# Peptidyl-prolyl cis-trans isomerase C and a nanobody: predict each mutation

Target, peptidyl-prolyl cis-trans isomerase C, numbered along the chain shown: MTSVNASHILVKTEKEALDILHQIVAKEITFEDAARKYSFCPSKRQGGSLGNFGKGMMVQEFEEACFSDKNKVGDVVGPIKTQFGFHLIKINSRN

Starting nanobody, also numbered sequentially: QVQLVETGGGLVQPGGSLRLSCAASGFTFSDSGMGWARQVPGKGLEWVSYIYDSGSTNYQDSVKGRFTISRDNAKSTVYLQMNSLKPEDTAVYYCATGEPVPLGGRGGNSWGQGTQVTVSS

Predicted complex (target, then binder):
Amino acid sequence: MTSVNASHILVKTEKEALDILHQIVAKEITFEDAARKYSFCPSKRQGGSLGNFGKGMMVQEFEEACFSDKNKVGDVVGPIKTQFGFHLIKINSRN
Amino acid sequence: QVQLVETGGGLVQPGGSLRLSCAASGFTFSDSGMGWARQVPGKGLEWVSYIYDSGSTNYQDSVKGRFTISRDNAKSTVYLQMNSLKPEDTAVYYCATGEPVPLGGRGGNSWGQGTQVTVSS
């Protein structure tokens, strides 16, 4: 039933993630351009886009951020820590 | 069409070693991250190791120092060298391409069919 379309940026440290978040909030860089510039993940080539996914498809910490009622479509959420580092997540849409 | 074919699994005694290989096709291998996840009996799917397109690596804490992920872009192949194997490492091991965040084959990742590794006395 419920799915989310989200994008993310993965970096190694919380400080890097916060610095990038501040740049995005200040509109110094778009989320997508920040993903292209800073993210370690292959999705950076698509502006961080992960496409659509449902519950049970992502690592727990990422899933909780994406499906939480407290996070609105259009918000940038994070930093979220996973075993891979620190993520910034943009929720693009929900079904 | 993306295809991932794992080989190298089997039965091994504790303390032994195995080398897993994953031959990939149907996409630009050098632009993609590759990883190994495992399904431990009675547990969910978990990432074991991931190697970025840059060559940087990540490991689950329980395998650090024992497992080594590597890639050969010319052969479109990713490897997992597993040393000092423990019974707890018994699982079906899956090769994957895509993001290190998705599990279970969604979110743009593609997964192989898996290879069984059994560590038993």

Every structure and binding effect here comes from computation; none was measured, so whether any design truly binds is unknown.

## Candidate 1: E99T

Is E99T, made in the starting design, likely to be harmful to binding?

Result: Yes, likely harmful, by a plain margin, so the start remains the running best. E99 sits in the binder's CDR3, where its side chain hydrogen-bonds to the target's H8 and S43, including S43's backbone, and packs against C41, S43 and L50. T99 has no reliably modelled position. Threonine is smaller and uncharged, so it probably cannot replace the acid's contacts.

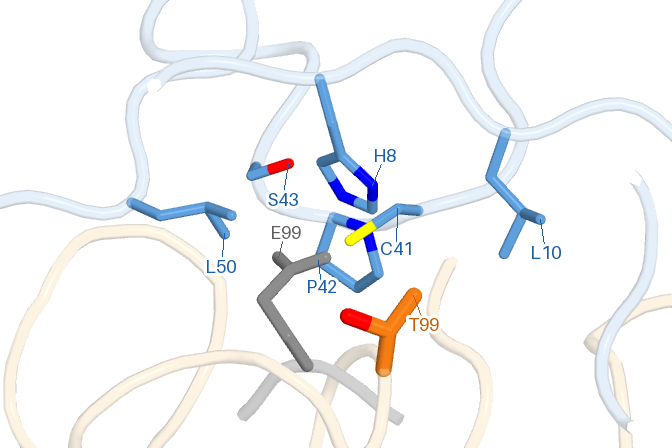
Close-up of E99T, with the old side chain in gray, the new one in orange and target residues, including H8, S43 and L50, in blue. The close-ups each come from a single predicted structure, whose polar contacts are dashed; the text follows the consensus of the predictions, so the two can differ.

## Candidate 2: E99D

Sort E99D into one of three bins: stronger binder, weaker binder, or no change.

Result: Stronger binder, as predicted, by a plain margin; D99 is carried forward. The listed contacts are the same as before: hydrogen bonds to the target's H8 and S43, and packing on C41, S43 and L50. Aspartate keeps the negative charge on a shorter side chain, which may fit this site better, though the contacts themselves don't show why.

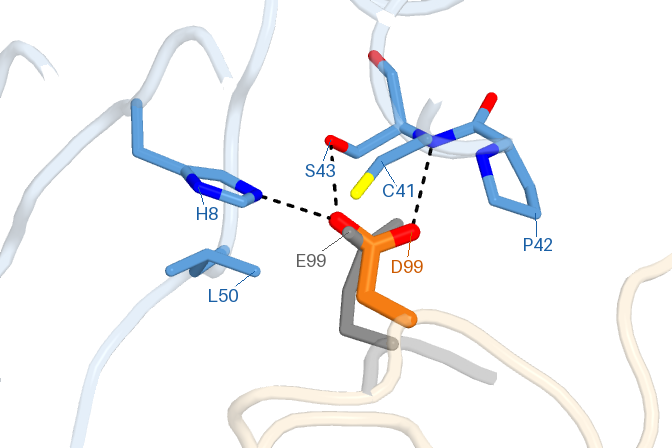
Close-up of E99D, with the target's H8, C41, S43 and L50.

## Candidate 3: P100S with L103W

Do P100S and L103W together make the binder–target association less stable?

Result: Yes, the association is predicted to become much less stable, and neither mutation is kept. Both positions are in CDR3. In the running best, P100 packs on the target's C41 and F84, while L103 packs on M58 and V59 and pairs backbone to backbone with M57. Neither replacement is placed with confidence. Serine offers less nonpolar surface and tryptophan more bulk, but the pair can't show which matters.

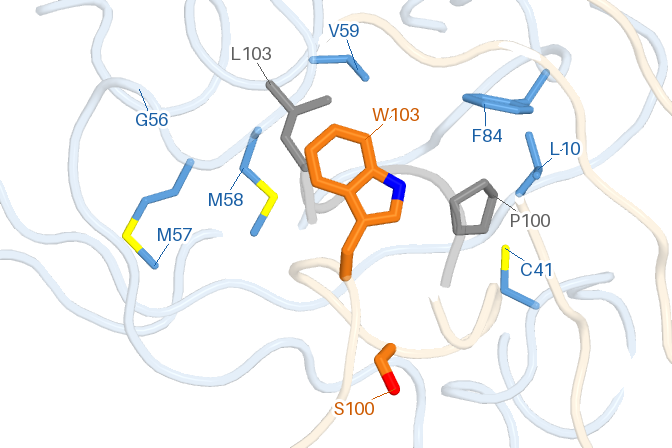
Close-up of P100S and L103W, laid onto the earlier design's pose, near the target's C41, M57, M58 and F84.

## Candidate 4: P102G

Is the P102G variant predicted to strengthen or weaken binding to the target?

Result: Predicted to strengthen it, by a large margin; G102 joins the running best. P102, in CDR3, packs on the target's M58, whereas G102 only grazes M57 and M58. Elsewhere, the binder's W47 gains a hydrogen bond to Q83 and packs on it, and V101 reaches H8. In exchange, N58 loses its hydrogen bond to Q83's backbone, and L103 loses its backbone pairing with M57 and its packing on M58. Glycine's small size may let the surrounding loop settle better.

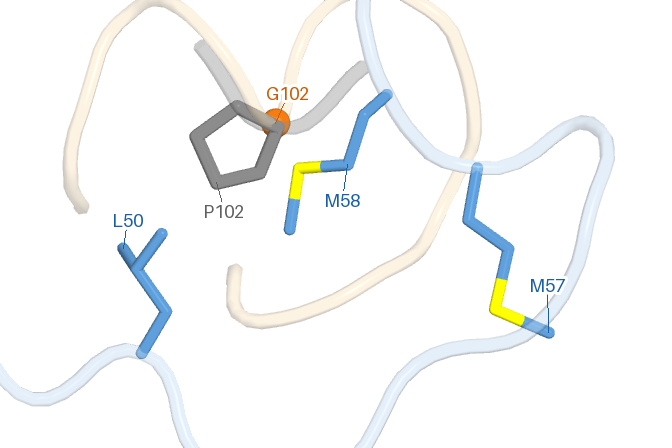
Close-up of P102G, with the target's L50, M57 and M58.

## Candidate 5: V101L

Is the V101L variant a stronger or weaker binder than the running best?

Result: Weaker, by a large predicted margin, so V101 stays. This CDR3 valine packs on the target's H8, L50, M58, V59 and F62. Leucine keeps H8, F62 and the backbone pairing with V59, and adds F84 and H87, but loses L50, M58 and V59 as packing partners. The backbone pairing with M57 moves from the binder's G105 to G107. Leucine's extra size probably suits this pocket poorly.

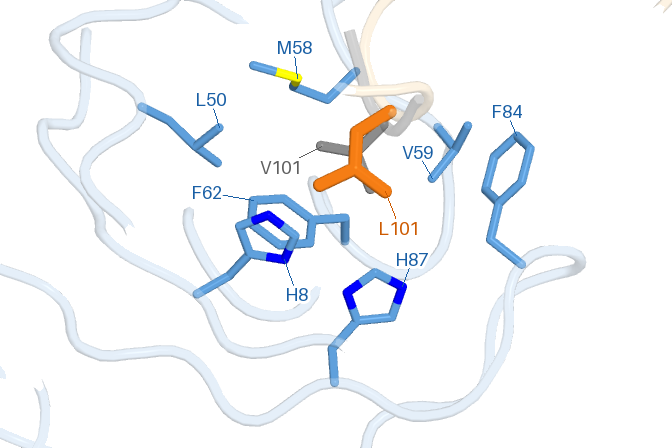
Close-up of V101L, with the target's H8, L50, M58, F62 and H87.

## Candidate 6: G33V

Say whether G33V hurts or helps the binder's binding to the target.

Result: It hurts, and the predicted loss is large; G33 is retained. This CDR1 glycine makes only slight contact with the target's P42, and the model gives V33 no dependable placement. A likely reason is that valine's added bulk has no room here.

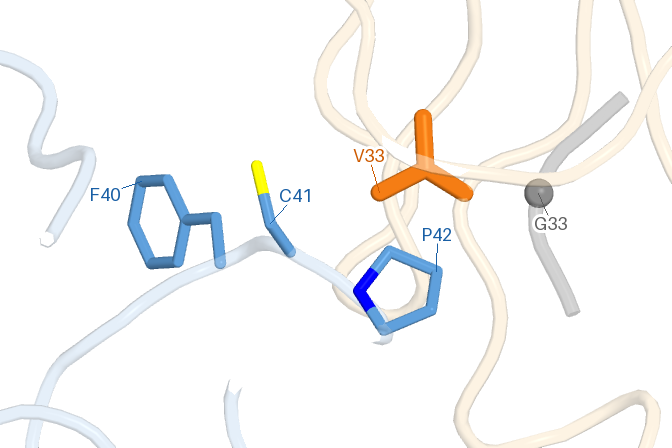
Close-up of G33V, with the target's F40, C41 and P42.

## Candidate 7: G33N with D99N

Are G33N and D99N together likely to be harmful to binding?

Result: Yes, likely very harmful, so the running best is unchanged. G33 lightly touches the target's P42, while D99 hydrogen-bonds to H8 and S43 and packs on C41, S43 and L50. Both asparagines lack a trustworthy position. N33 adds bulk and N99 removes a negative charge; either could contribute, and the pairing hides their shares.

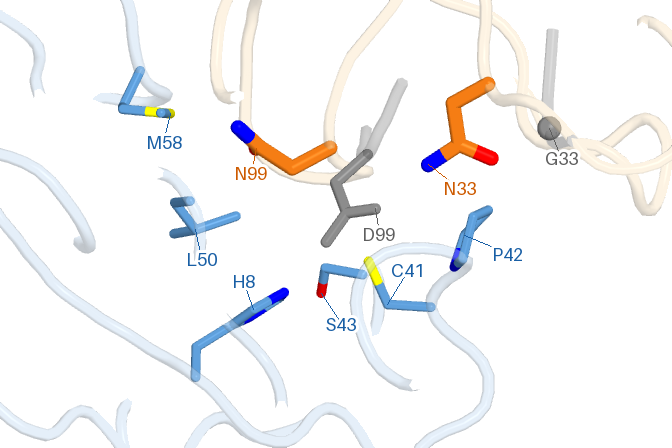
Close-up of G33N and D99N, with the target's H8, P42, S43 and L50.

## Candidate 8: G33R with D99E

Sort G33R plus D99E into one of three bins: stronger binder, weaker binder, or no change.

Result: Weaker binder, by a wide predicted margin; both mutations are dropped. R33 replaces a glycine that barely meets the target's P42, and E99 restores the starting residue in place of the aspartate that bonds with H8 and S43. Neither new side chain can be located confidently. Arginine's size and charge may be the larger problem, but this pair doesn't prove it.

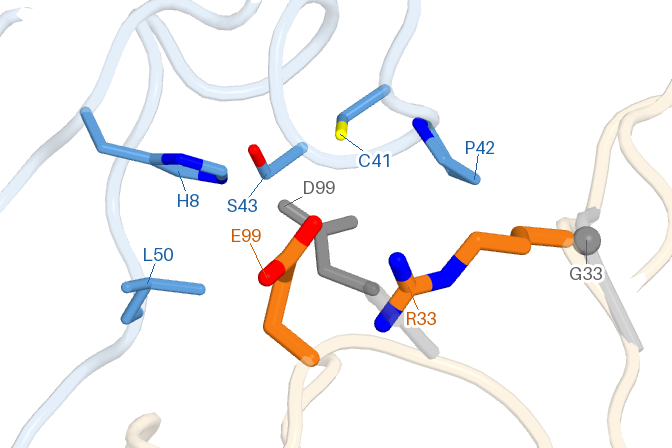
Close-up of G33R and D99E, laid onto the earlier design's pose, with the target's H8, P42 and S43.

## Candidate 9: P100R with V101Y

Do P100R and V101Y together make the binder–target association less stable?

Result: Yes, much less stable by prediction, and the running best stands. P100 packs on the target's C41 and F84; V101 packs on H8, L50, M58, V59 and F62 and pairs with V59 through the backbone. The modelled positions of R100 and Y101 are both unreliable. Two larger side chains, one of them charged, probably crowd a mostly nonpolar surface, but their effects can't be separated.

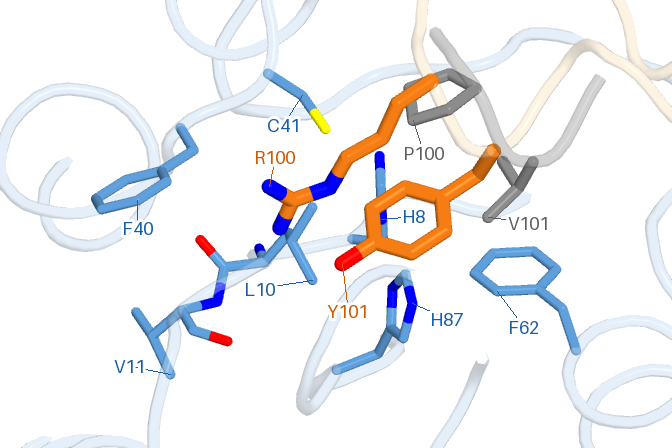
Close-up of P100R and V101Y, laid onto the earlier design's pose, with the target's H8, C41, F62 and H87.

## Candidate 10: Y52R

Is the Y52R variant predicted to strengthen or weaken binding to the target?

Result: Predicted to weaken it, by a large margin, so Y52 remains. In CDR2, Y52 packs on the target's L10 and F40. R52 has only faint contact with L10, F40 and F84. The binder's N58 gains a hydrogen bond to Q83's backbone, which evidently doesn't compensate. Arginine lacks the aromatic ring that probably suits these nonpolar neighbors.

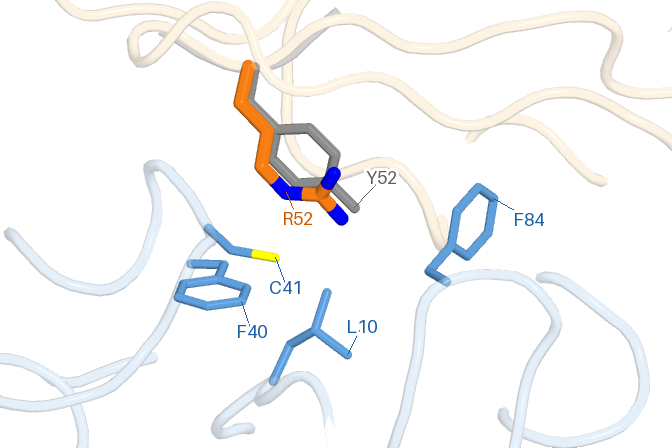
Close-up of Y52R, with the target's L10, F40, C41 and F84.

## Candidate 11: R106I

Is the R106I variant a stronger or weaker binder than the running best?

Result: Weaker, by a plain predicted margin; R106 is kept. In CDR3, both arginine and isoleucine make only marginal contact with the target's M57. The one listed loss is elsewhere, where the binder's V101 no longer packs on H8. These contacts don't clearly explain the result.

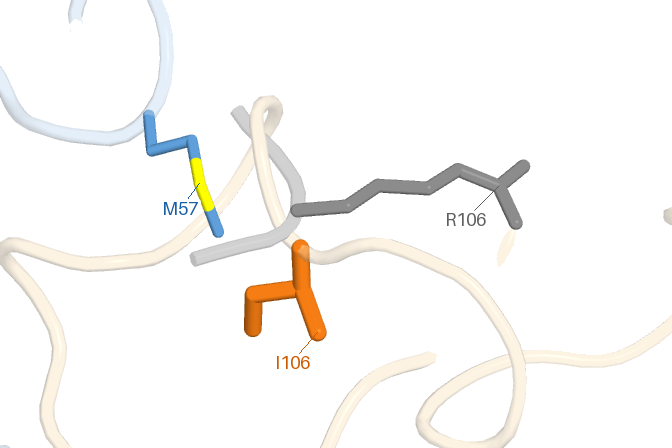
Close-up of R106I beside the target's M57.

## Candidate 12: F29S with S54D

Say whether F29S and S54D together hurt or help the binder's binding to the target.

Result: They help, with a plain predicted gain, and both are carried forward. In CDR1, neither F29 nor S29 has a lasting target contact. In CDR2, S54 has none either, while D54 lightly touches the target's F40. The binder's G107 also gains a backbone pairing with M57. That pairing may contribute, but the credit can't be divided between the two mutations.

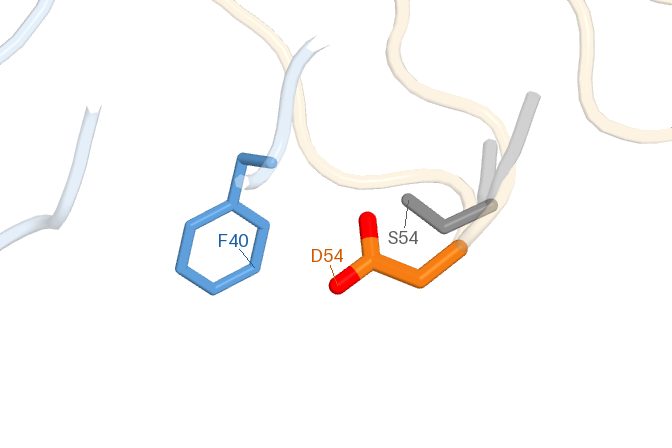
Close-up of S54D beside the target's F40.

## Candidate 13: N58K

Is N58K likely to be harmful to binding?

Result: Yes, likely very harmful, so N58 stays. In CDR2, N58 packs on the target's F84, but K58 has only weak contact with Q83 and F84. Two gains appear nearby: the binder's Y52 hydrogen-bonds to F84's backbone, and D54 forms a salt bridge with K12. They don't rescue the prediction. Lysine's length and charge are probably a poor match for F84.

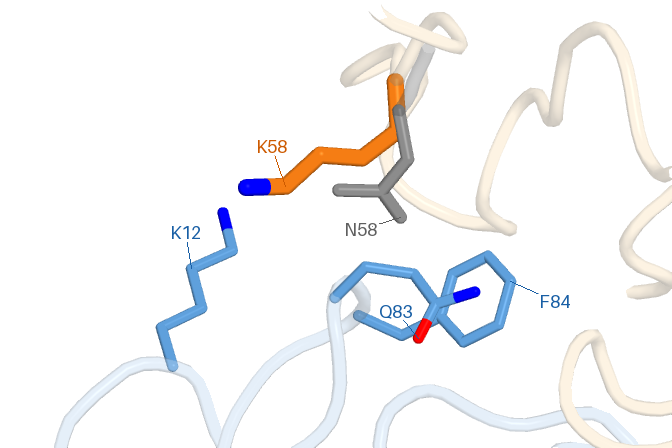
Close-up of N58K, with the target's K12, Q83 and F84.

## Candidate 14: D54F

Sort D54F into one of three bins: stronger binder, weaker binder, or no change.

Result: Weaker binder, by a plain predicted margin; D54 is retained. Phenylalanine packs on the target's F40, which aspartate only brushes, yet the extra contact brings no predicted benefit. Losing the negative charge may matter, but the contacts don't settle it.

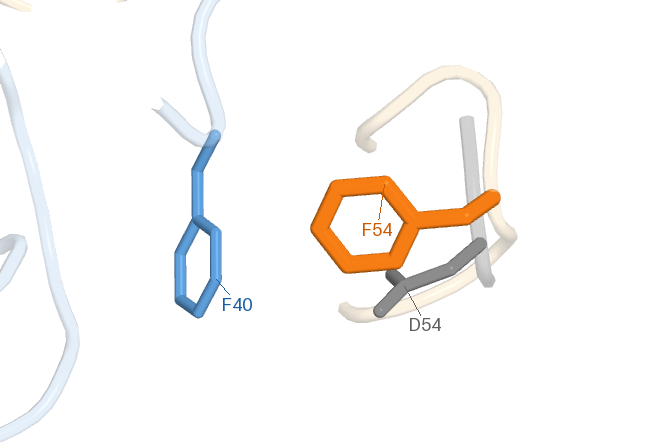
Close-up of D54F beside the target's F40.

## Candidate 15: G102M

Does G102M make the binder–target association less stable?

Result: Yes, plainly less stable by prediction, so G102 remains. Methionine packs on the target's L50 and M58, where glycine had only slight contact with M57 and M58. Meanwhile, the binder's G107 loses its backbone pairing with M57. The larger side chain probably disturbs the loop more than its packing helps.

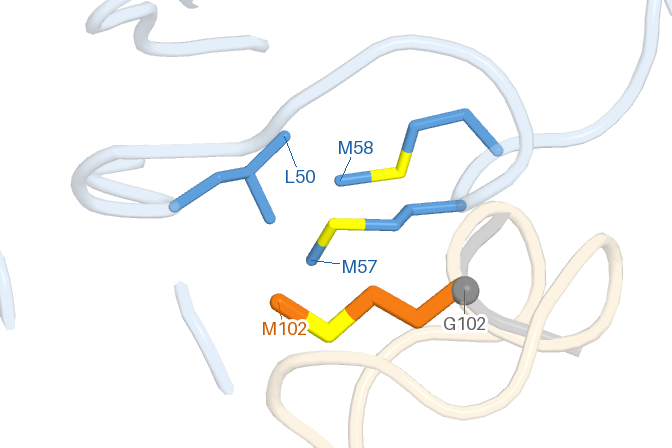
Close-up of G102M, with the target's L50, M57 and M58.

## Candidate 16: V101L, in the newer background

Is the V101L variant predicted to strengthen or weaken binding to the target now that the running best has changed?

Result: Predicted to weaken it, again by a large margin; V101 stays. Valine now packs on the target's F84 as well as H8, L50, M58, V59 and F62. Leucine gains H87 but loses L50, M58 and V59, and the binder's G105 loses its backbone pairing with M57. The larger side chain again seems a poor fit.

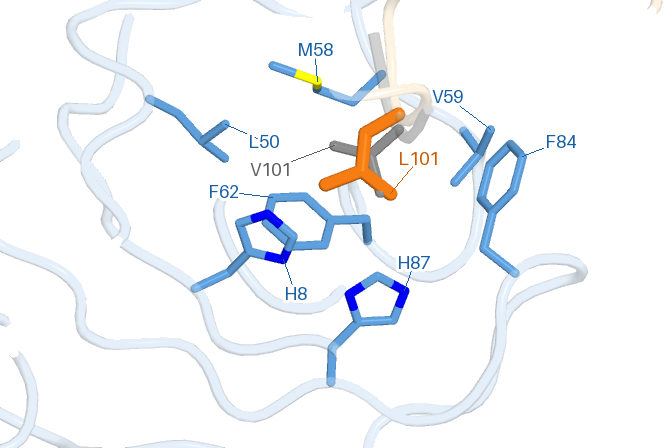
Close-up of V101L in the newer background, with the target's L50, M58, V59, F84 and H87.

## Candidate 17: G102D

Is the G102D variant a stronger or weaker binder than the running best?

Result: Weaker, by a large predicted margin, and G102 is kept. D102 packs on the target's M58. Around it, the binder's Y52 packs on K12, S56 hydrogen-bonds to K12, and N58 hydrogen-bonds to Q83's backbone. Against these gains, W47 stops packing on Q83, and G105 and G107 both lose their backbone pairings with M57. A charged side chain is probably unwelcome beside the methionines.

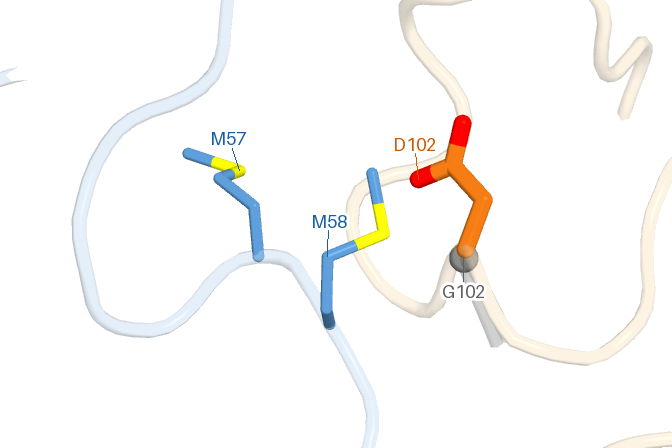
Close-up of G102D, with the target's M57 and M58.

## Candidate 18: D99I with G107V

Say whether D99I and G107V together hurt or help the binder's binding to the target.

Result: They hurt, with a large predicted loss, and neither is adopted. I99 still packs on the target's C41 and L50 but loses the hydrogen bonds to H8 and S43. V107 packs on M58 but gives up its backbone pairing with M57. The binder's G105 loses the same pairing, and W47 no longer packs on Q83. New hydrogen bonds from N58 to Q83 and from L103's backbone to M57 don't offset this. Isoleucine can't supply aspartate's charge or polarity, though G107V may share the blame.

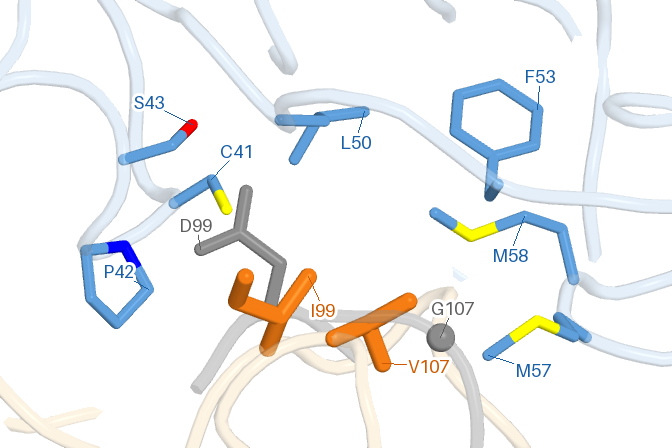
Close-up of D99I and G107V, with the target's C41, S43, L50, M57 and M58.

## The overall best

The last running best is the overall best. It carries F29S, S54D, E99D and P102G, and is predicted to bind far better than the start.

Final nanobody: QVQLVETGGGLVQPGGSLRLSCAASGFTSSDSGMGWARQVPGKGLEWVSYIYDDGSTNYQDSVKGRFTISRDNAKSTVYLQMNSLKPEDTAVYYCATGDPVGLGGRGGNSWGQGTQVTVSS

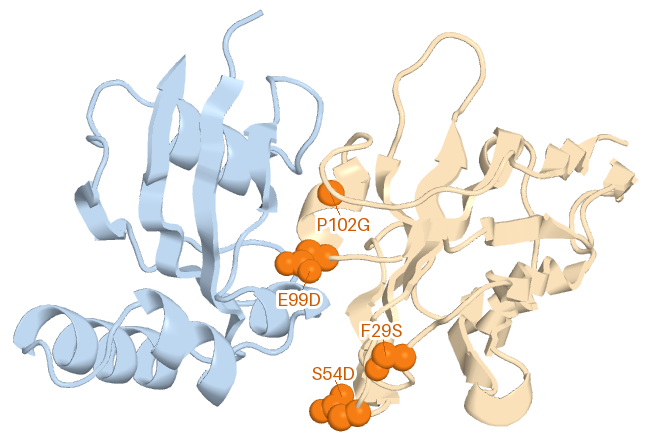
The whole final complex, with the target in pale blue, the binder in pale orange and the side chains that differ from the start as orange spheres.

## What this target wants from a binder

The predictions favor a short acid at binder position 99, facing the target's H8 and S43. Aspartate beats glutamate, and threonine does worse than glutamate. Asparagine and isoleucine also fail, but only alongside other mutations.

Position 101 favors valine, whose compact nonpolar side chain meets H8, L50, M58, V59, F62 and F84; leucine loses twice. Position 102 favors glycine: proline, methionine and aspartate all fare worse, even where they touch the target more. Nearby, backbone pairings from G105 and G107 to M57 recur in the best design.

In CDR2, tyrosine at 52 suits L10 and F40, and asparagine at 58 suits F84; the positively charged replacements tried there are predicted to be much weaker. At 54, aspartate is favored over phenylalanine, but its advantage over serine was only seen together with F29S.

Glycine at 33 is best left alone: valine fails by itself, while asparagine and arginine fail in pairs. R106 is also worth keeping, for reasons the contacts leave unclear. W47, D31 and P100 touch the target in the final model, but no single mutation tests them.

The broad lesson is to avoid bulk where glycine or valine fits, and not to judge a mutation by added contact alone.